The target was a NadR/Ttd14 AAA domain-containing protein from Gammaproteobacteria, and the sequence used may represent a single domain of it.

Target sequence: MAVDFIMLRIAIYGSECTGKTTLAQYLADHYATLWVPEYSRDYAEYKPLLDISDVMPIIRGQIAHEEEAVRVARKRGLPLVICDTIPLSSIAYSLYYNHAVPEEAKVLSKRPYDLYLLTDTDVPWQADGIRGQNVDRTAMHQLFCQQLLENQLPYTLLTGTQAERFTMATQMIDRQLQNKAHDSY

The site took in a loop from Leu34 to Glu38, a helical stretch carrying Tyr39, Asp42, Tyr43, Glu45 and Tyr46, and another running from Pro57 past His65 to Val72. It offered a mixture of aromatic rings, small nonpolar groups and charges.

The starting binder was a 70-residue minibinder: MRSPELERFLRLLERIAESANSEETDRLIKELWKEAQERLSPEDQELFKEFLIAYKAIRRGGYVRFDLFQ

Folding the sequences together gives this model.
Amino acid sequence: MAVDFIMLRIAIYGSECTGKTTLAQYLADHYATLWVPEYSRDYAEYKPLLDISDVMPIIRGQIAHEEEAVRVARKRGLPLVICDTIPLSSIAYSLYYNHAVPEEAKVLSKRPYDLYLLTDTDVPWQADGIRGQNVDRTAMHQLFCQQLLENQLPYTLLTGTQAERFTMATQMIDRQLQNKAHDSY
Amino acid sequence: MRSPELERFLRLLERIAESANSEETDRLIKELWKEAQERLSPEDQELFKEFLIAYKAIRRGGYVRFDLFQ
């Protein structure tokens, strides 16, 4: 008899150049599970000049890939997936670059996750190839934080070195896994 | 129903995707995308772009069904 499996969606949330993707890969390796790459990174390779019309395709693509990863993870009996970015990130980016957000995007951005891990800007800056060099990192981070607060979403701020952030992230994920297992009984 | 040109590009993508050399694969995909922009209708270009993005996600995360190209 298959155990009724609780599937956690772990959101790695944060602005560009904060080590989010590296952390997501390390966590996926640690838990031997799938991670969902940031859709907008690949999207921008095939349409380099983004505008507000790209917000919805990016959100829909991210959600579609996340749902497929969850489907595969459930089939393999894996307890979680690591999401390298979430629809709420697209809201913050749209506010920063477009000064507006499509109304449908606001609806889709309310998609729930089991844990929100916010990457701080206190890591050394490192170019990732597709981010603009004129980005105000503090202003962008504040928009990311503002979206969590406005939606009343509890989160954990990941600070320090990559090793310290990894340790904090695994502590929070392990706690969430223990809480879900406890609630099942 | 997919057009014959779109189907040809999807088969080319599938063949490239079976390559073990990820750096050469990325280069070939970029060239294939340039050709697709010259040959495919705008509607077929959008569909092909979705497959290109899904392929890259498969290579990095393993989360997309392998039958995506069927």

Its third helix made most of the contacts, with help from the second helix and the loop near its C-terminus. Each round edited the best design so far, called the baseline. All the structures and binding outcomes here came from computation, and none was measured.

## Round 1: positions 52 and 63

Leu52→Ala + Tyr63→Val scored below the starting design, which remained the baseline. The binder's Leu52, in helix 3, had rested against the target's Tyr46, while its loop residue Tyr63 had lain across the target's His65, Glu68 and Ala69. The variant had no reliable pose. Shrinking both side chains may have removed too much contact, but their effects could not be separated.

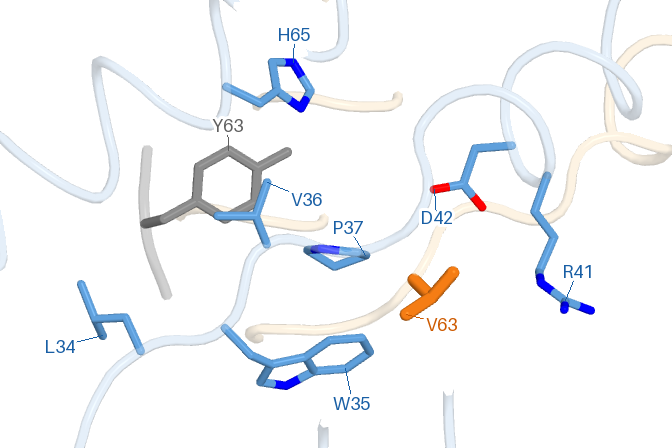
Tyr63→Val laid onto the earlier pose near target Trp35, Pro37 and His65, with the old side chain gray, the new one orange and target residues blue. Here and below, any dashes link polar atoms that lie close in one sampled model; the text goes by what most predictions agree on, which may be fewer bonds.

## Round 2: position 53

Ile53→Tyr was a poorer predicted binder and was dropped. From helix 3, the binder's isoleucine had nestled among the target's Tyr39, Asp42, Tyr43 and Tyr46. With tyrosine there, the complex could not be modelled with confidence. A long, rigid ring probably fitted badly in a space that suited a compact, branched side chain.

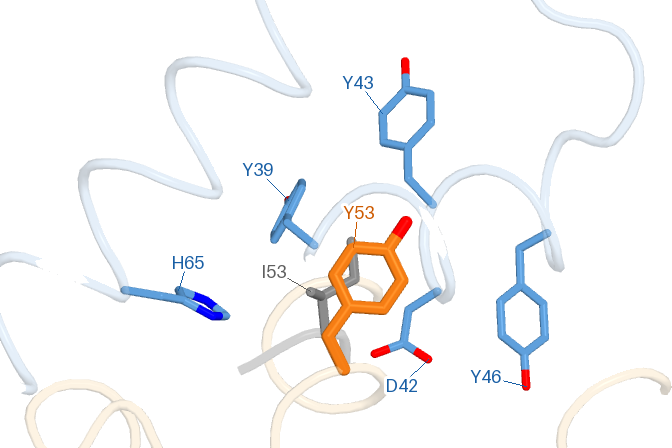
Ile53→Tyr beside target Tyr39, Asp42, Tyr43, Tyr46 and His65.

## Round 3: positions 49 and 57

Lys49→Val + Ala57→Trp scored far above the baseline and replaced it. Both edits lay in helix 3. The binder's Lys49 had leaned on the target's Tyr46, and valine reached Tyr43 as well. Its Ala57 had only grazed the target's Pro37 and His65, whereas tryptophan settled against Pro37.

The pose also shifted. The binder's Glu46 now met the target's Pro57 and formed a salt bridge with the target's Arg60, and the binder's Glu50 touched the target's Gly61. Better nonpolar packing plausibly drove the gain, though neither edit could be credited alone.

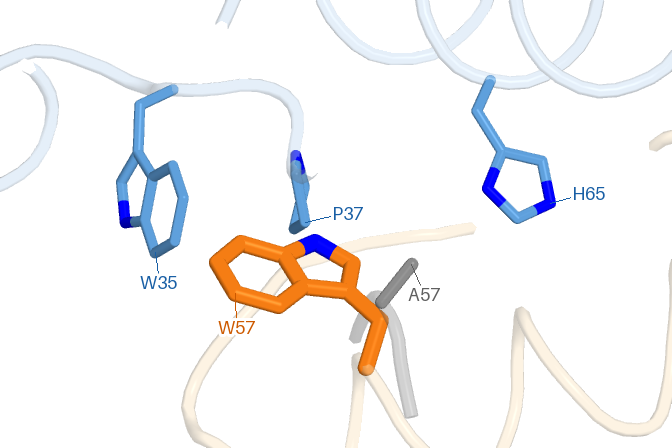
Ala57→Trp with target Trp35, Pro37 and His65.

## Round 4: positions 52 and 54

With Leu52→Val + Ala54→Ile, the design scored below the baseline, and neither edit was kept. Valine still touched the target's Tyr46, and isoleucine pressed on the target's His65, which alanine had merely brushed. Elsewhere, three binder-to-target links disappeared: Glu50's backbone hydrogen bond to His65, Ile53's contact with Tyr46, and Lys56's salt bridge to Asp42. Extra bulk at 54 may have nudged helix 3 out of its seat.

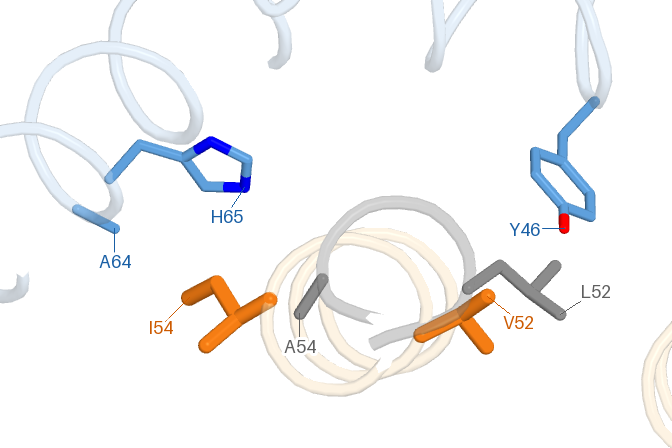
Leu52→Val + Ala54→Ile with target Tyr46, Ala64 and His65.

## Round 5: positions 53 and 60

Ile53→Tyr + Arg60→Lys made a far poorer predicted binder, so the baseline stood. The new tyrosine hydrogen-bonded to the backbone of the target's Pro37, but gave up isoleucine's contacts with target Asp42, Tyr43 and Tyr46. The binder's Arg60 had paired with Asp42, while lysine only skimmed the target's Gln25 and Trp35.

In the shifted pose, the binder's Val49 also left target Tyr46 for Tyr39. The new contacts apparently did not make up for those lost.

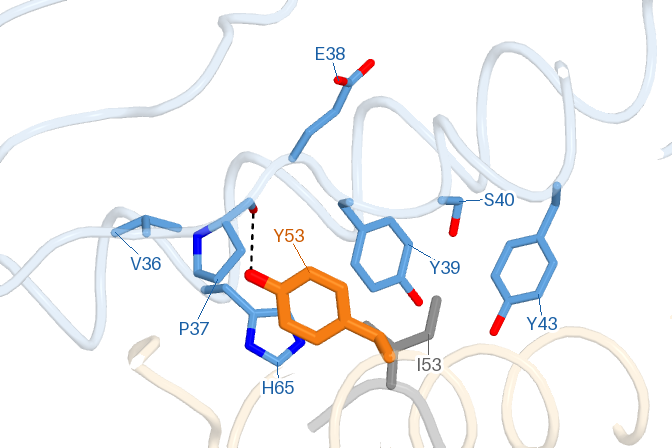
Ile53→Tyr with target residues including Pro37, Glu38, Tyr39 and His65.

## Round 6: positions 46 and 54

Glu46→Arg + Ala54→Leu scored far below the baseline and was discarded. The binder's Glu46 had touched the target's Pro57 and paired with its Arg60, and the binder's Ala54 had sat just within reach of target His65. No dependable pose emerged. Reversing the charge could have turned attraction into repulsion, and leucine could have crowded the histidine, so either edit might have been responsible.

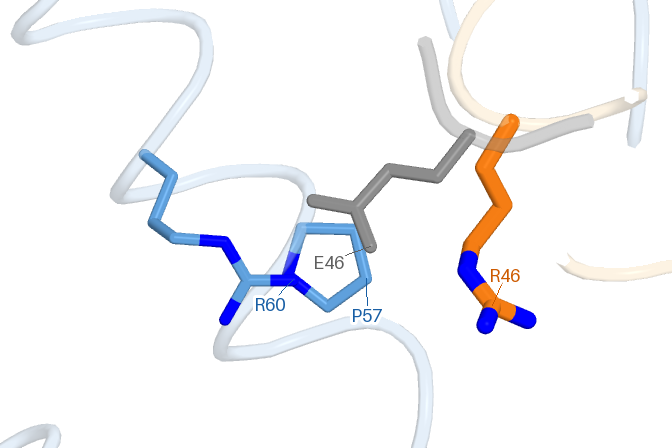
Glu46→Arg near target Pro57 and Arg60.

## Round 7: positions 33 and 53

Trp33→Leu + Ile53→Tyr gave a much poorer predicted binder, and the baseline was unchanged. The binder's Trp33, in helix 2, had lain against the target's Tyr46 and Lys47 and hydrogen-bonded to the Tyr46 backbone. Leucine's side chain cannot donate such a bond. The variant's placement was uncertain, and because tyrosine at 53 had already hurt on its own, the cost of losing tryptophan remained unclear.

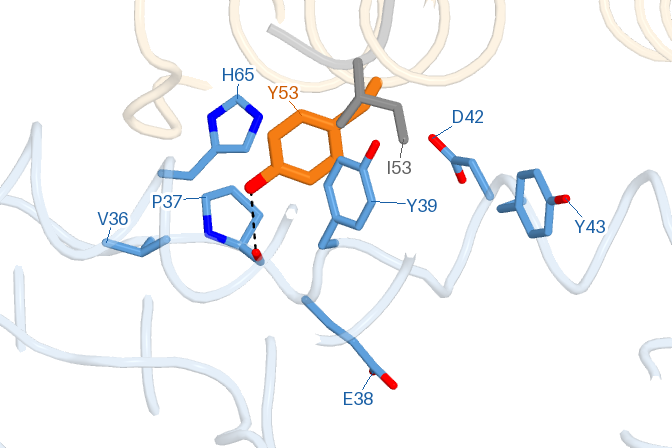
Ile53→Tyr with target residues including Tyr39, Asp42, Tyr43 and His65.

## Round 8: positions 56 and 68

The pair Lys56→Gly + Leu68→Glu scored far below the baseline and was set aside. The binder's Lys56 had formed salt bridges with the target's Asp42 and Glu45, while its loop residue Leu68 had made no lasting contact. The variant yielded no trustworthy pose. Glycine removes the positive charge and tends to destabilize helices, making it the likelier cause, although the added glutamate may have contributed.

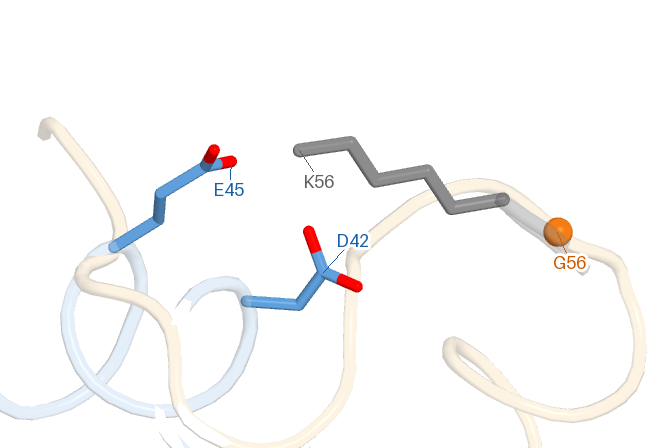
Lys56→Gly laid onto the earlier pose, beside target Asp42 and Glu45.

## Round 9: positions 46 and 68

Glu46→Asp + Leu68→Tyr scored about level with the baseline and was not adopted. The shorter acid stayed against the target's Pro57 but switched its salt bridge from target Arg60 to Lys47. The new loop tyrosine reached the target's His65, while the binder's Glu50 lost touch with target Gly61. These exchanges seemed to balance, suggesting that an acid at 46 could use either positive neighbor.

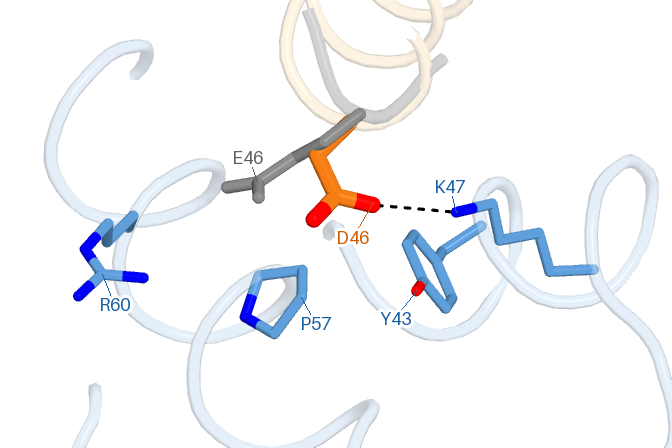
Glu46→Asp among target Tyr43, Lys47, Pro57 and Arg60.

## Round 10: positions 62 and 65

Gly62→Phe + Arg65→Pro was a better predicted binder and became the baseline. In the binder's loop, Gly62 had had no consistent partner, but phenylalanine lay against the target's Trp35 and Pro37, both good surfaces for an aromatic ring. The binder's Arg65 had grazed target Glu68 and Arg71, and proline grazed only Glu68. The binder's Ile53 lost its contact with target His65.

The new ring offered the most visible explanation, though proline may also have helped by stiffening the loop.

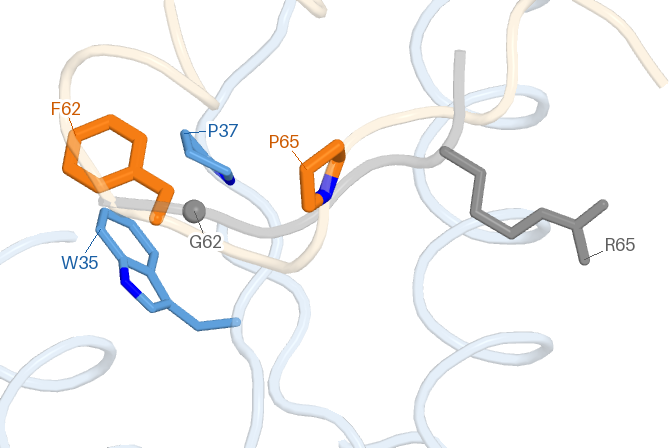
Arg65→Pro + Gly62→Phe near target Trp35 and Pro37, with the old binder laid onto the new pose.

## Round 11: position 63

Tyr63→Val scored above the baseline and was carried forward. By this stage the binder's tyrosine had been resting on the target's Leu34. Valine instead tucked against the target's Glu68, Ala69 and Val72, a shallow helical surface that seemed to suit a small nonpolar group. The same edit had been part of the losing pair in round 1, but here it came alone and in a remodelled loop.

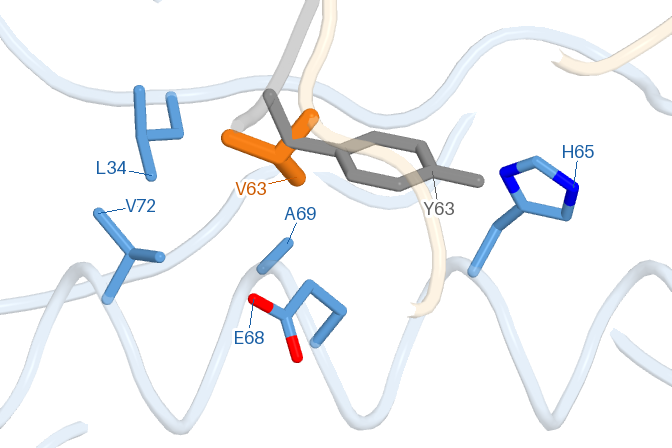
Tyr63→Val with target Leu34, Glu68, Ala69 and Val72, the old binder laid onto the new pose.

## Round 12: positions 33 and 64

Trp33→Ile + Val64→Lys produced a far poorer predicted binder and was rejected. Isoleucine still touched the target's Tyr46 but lacked tryptophan's hydrogen bond to its backbone. In the loop, lysine abandoned the contact that valine had made with target His65.

The binder's Gln37 and Gln45 picked up hydrogen bonds to target Tyr46, yet its Leu52 and Ile53 came away from that ring, and its Trp57 from target Tyr39. The new polar links were apparently a poor trade for this packing.

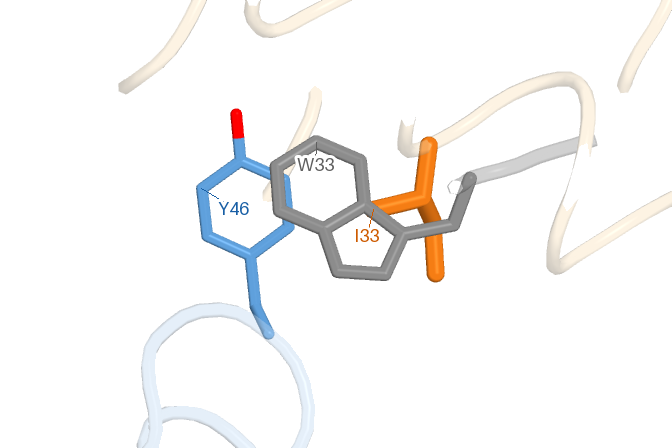
Trp33→Ile beside target Tyr46.

## Round 13: position 56

Lys56→Arg left predicted binding essentially unchanged, and lysine stayed. It had bridged the target's Asp42 and Glu45. Arginine retained the Asp42 pairing and exchanged Glu45 for packing and a hydrogen bond with target Tyr46. Either long, positive side chain therefore seemed to serve beside this acidic patch.

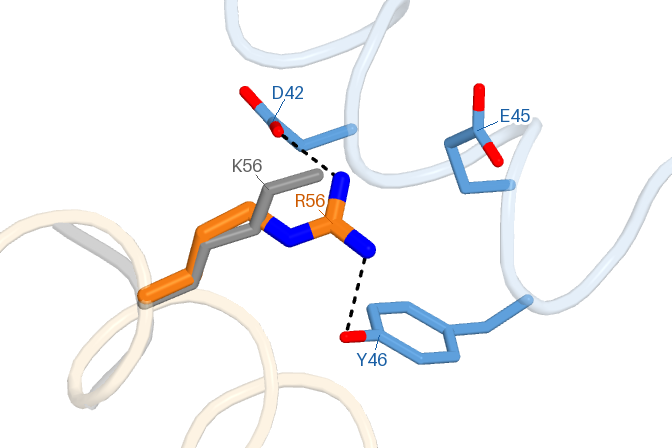
Lys56→Arg with target Asp42, Glu45 and Tyr46.

## Round 14: position 52

On its own, Leu52→Ala scored about the same as the baseline, which was retained. Alanine still reached the target's Tyr46, and the binder's Ile29, from helix 2, now touched that ring too. Leucine's bulk appeared dispensable here, perhaps because a neighbor could cover for it.

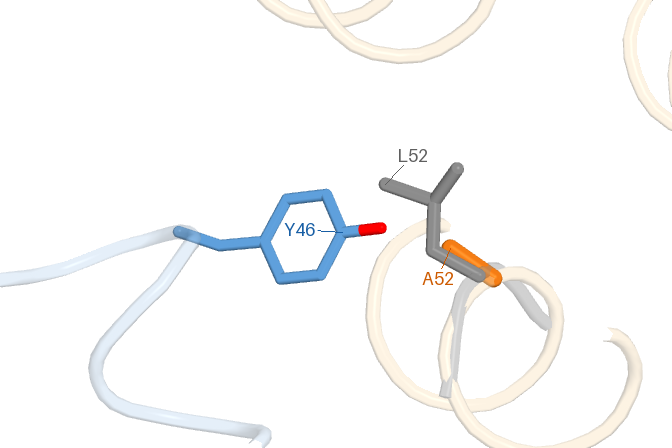
Leu52→Ala beside target Tyr46.

## Round 15: positions 50 and 52

Glu50→Arg + Leu52→Ala scored above the baseline, and both edits were kept. Once again, the binder's Ala52 and Ile29 met the target's Tyr46. Since alanine alone had been neutral, the gain pointed to the arginine in helix 3, at least in this pairing.

The contacts did not explain it: glutamate had brushed the target's Tyr39, and arginine only added faint touches to target Gly61 and Ala64. A more positive binder may have suited this largely acidic site.

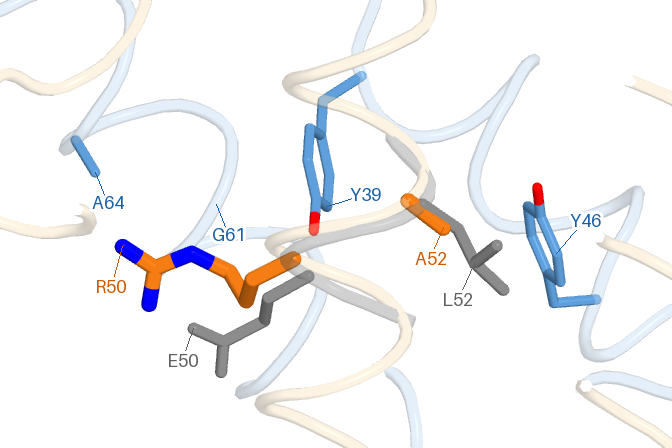
Glu50→Arg + Leu52→Ala with target Tyr39, Tyr46, Gly61 and Ala64.

## Round 16: positions 17 and 45

Ala17→Tyr + Gln45→Phe was a far poorer predicted binder, and the baseline held. Neither original residue, in helices 1 and 3 respectively, had kept a regular contact with the target. The new tyrosine only grazed target Tyr46, and phenylalanine found no steady partner.

The pose nevertheless moved. The binder's Trp33 lost its hydrogen bond to target Tyr46, its Val49 and Ala52 left that ring, and its Arg50 came close to the like-charged target Arg60. The added bulk may have disturbed how the binder's helices sat.

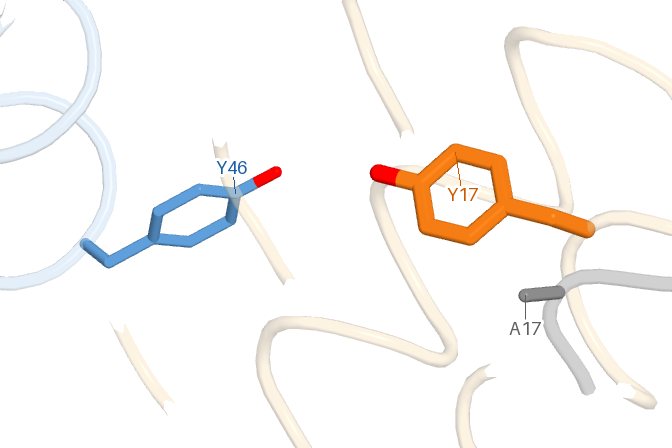
Ala17→Tyr near target Tyr46.

The best design overall came from round 15. It carried Lys49→Val + Glu50→Arg + Leu52→Ala + Ala57→Trp + Gly62→Phe + Tyr63→Val + Arg65→Pro, scored far above the start and had a confidently predicted interface.

Final sequence: MRSPELERFLRLLERIAESANSEETDRLIKELWKEAQERLSPEDQELFVRFAIAYKWIRRGFVVPFDLFQ

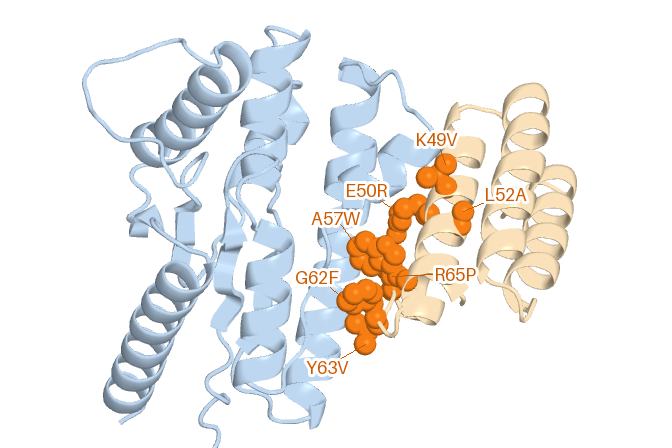
The whole final complex, with the target pale blue, the binder pale orange and side chains that differ from the start as orange spheres.

Taken together, the predictions favored close nonpolar packing around the target's tyrosines. The binder's Ile29, Trp33, Val49 and Ala52 surrounded target Tyr46, with Trp33 also bonding to its backbone, while a compact Ile53 fitted against target Tyr39, Asp42 and Tyr43. Large aromatics belonged farther along, where the binder's Trp57 and Phe62 covered the target's Trp35 to Pro37 loop. Small nonpolar residues suited binder positions 63 to 65, along the target helix from Ala64 to Val72.

For charge, they favored lysine or arginine at binder position 56 and arginine at 60, facing the target's Asp42 and Glu45 patch. They also favored an acid at binder position 46, near target Arg60 or Lys47, and arginine at 50, for less certain reasons.

The clearest thing to avoid was tyrosine at binder position 53. On evidence from paired edits only, the predictions also disfavored enlarging the binder's Ala54, replacing its Trp33 or Val64, removing or reversing its salt-bridging charges, and adding bulky rings at positions 17 and 45.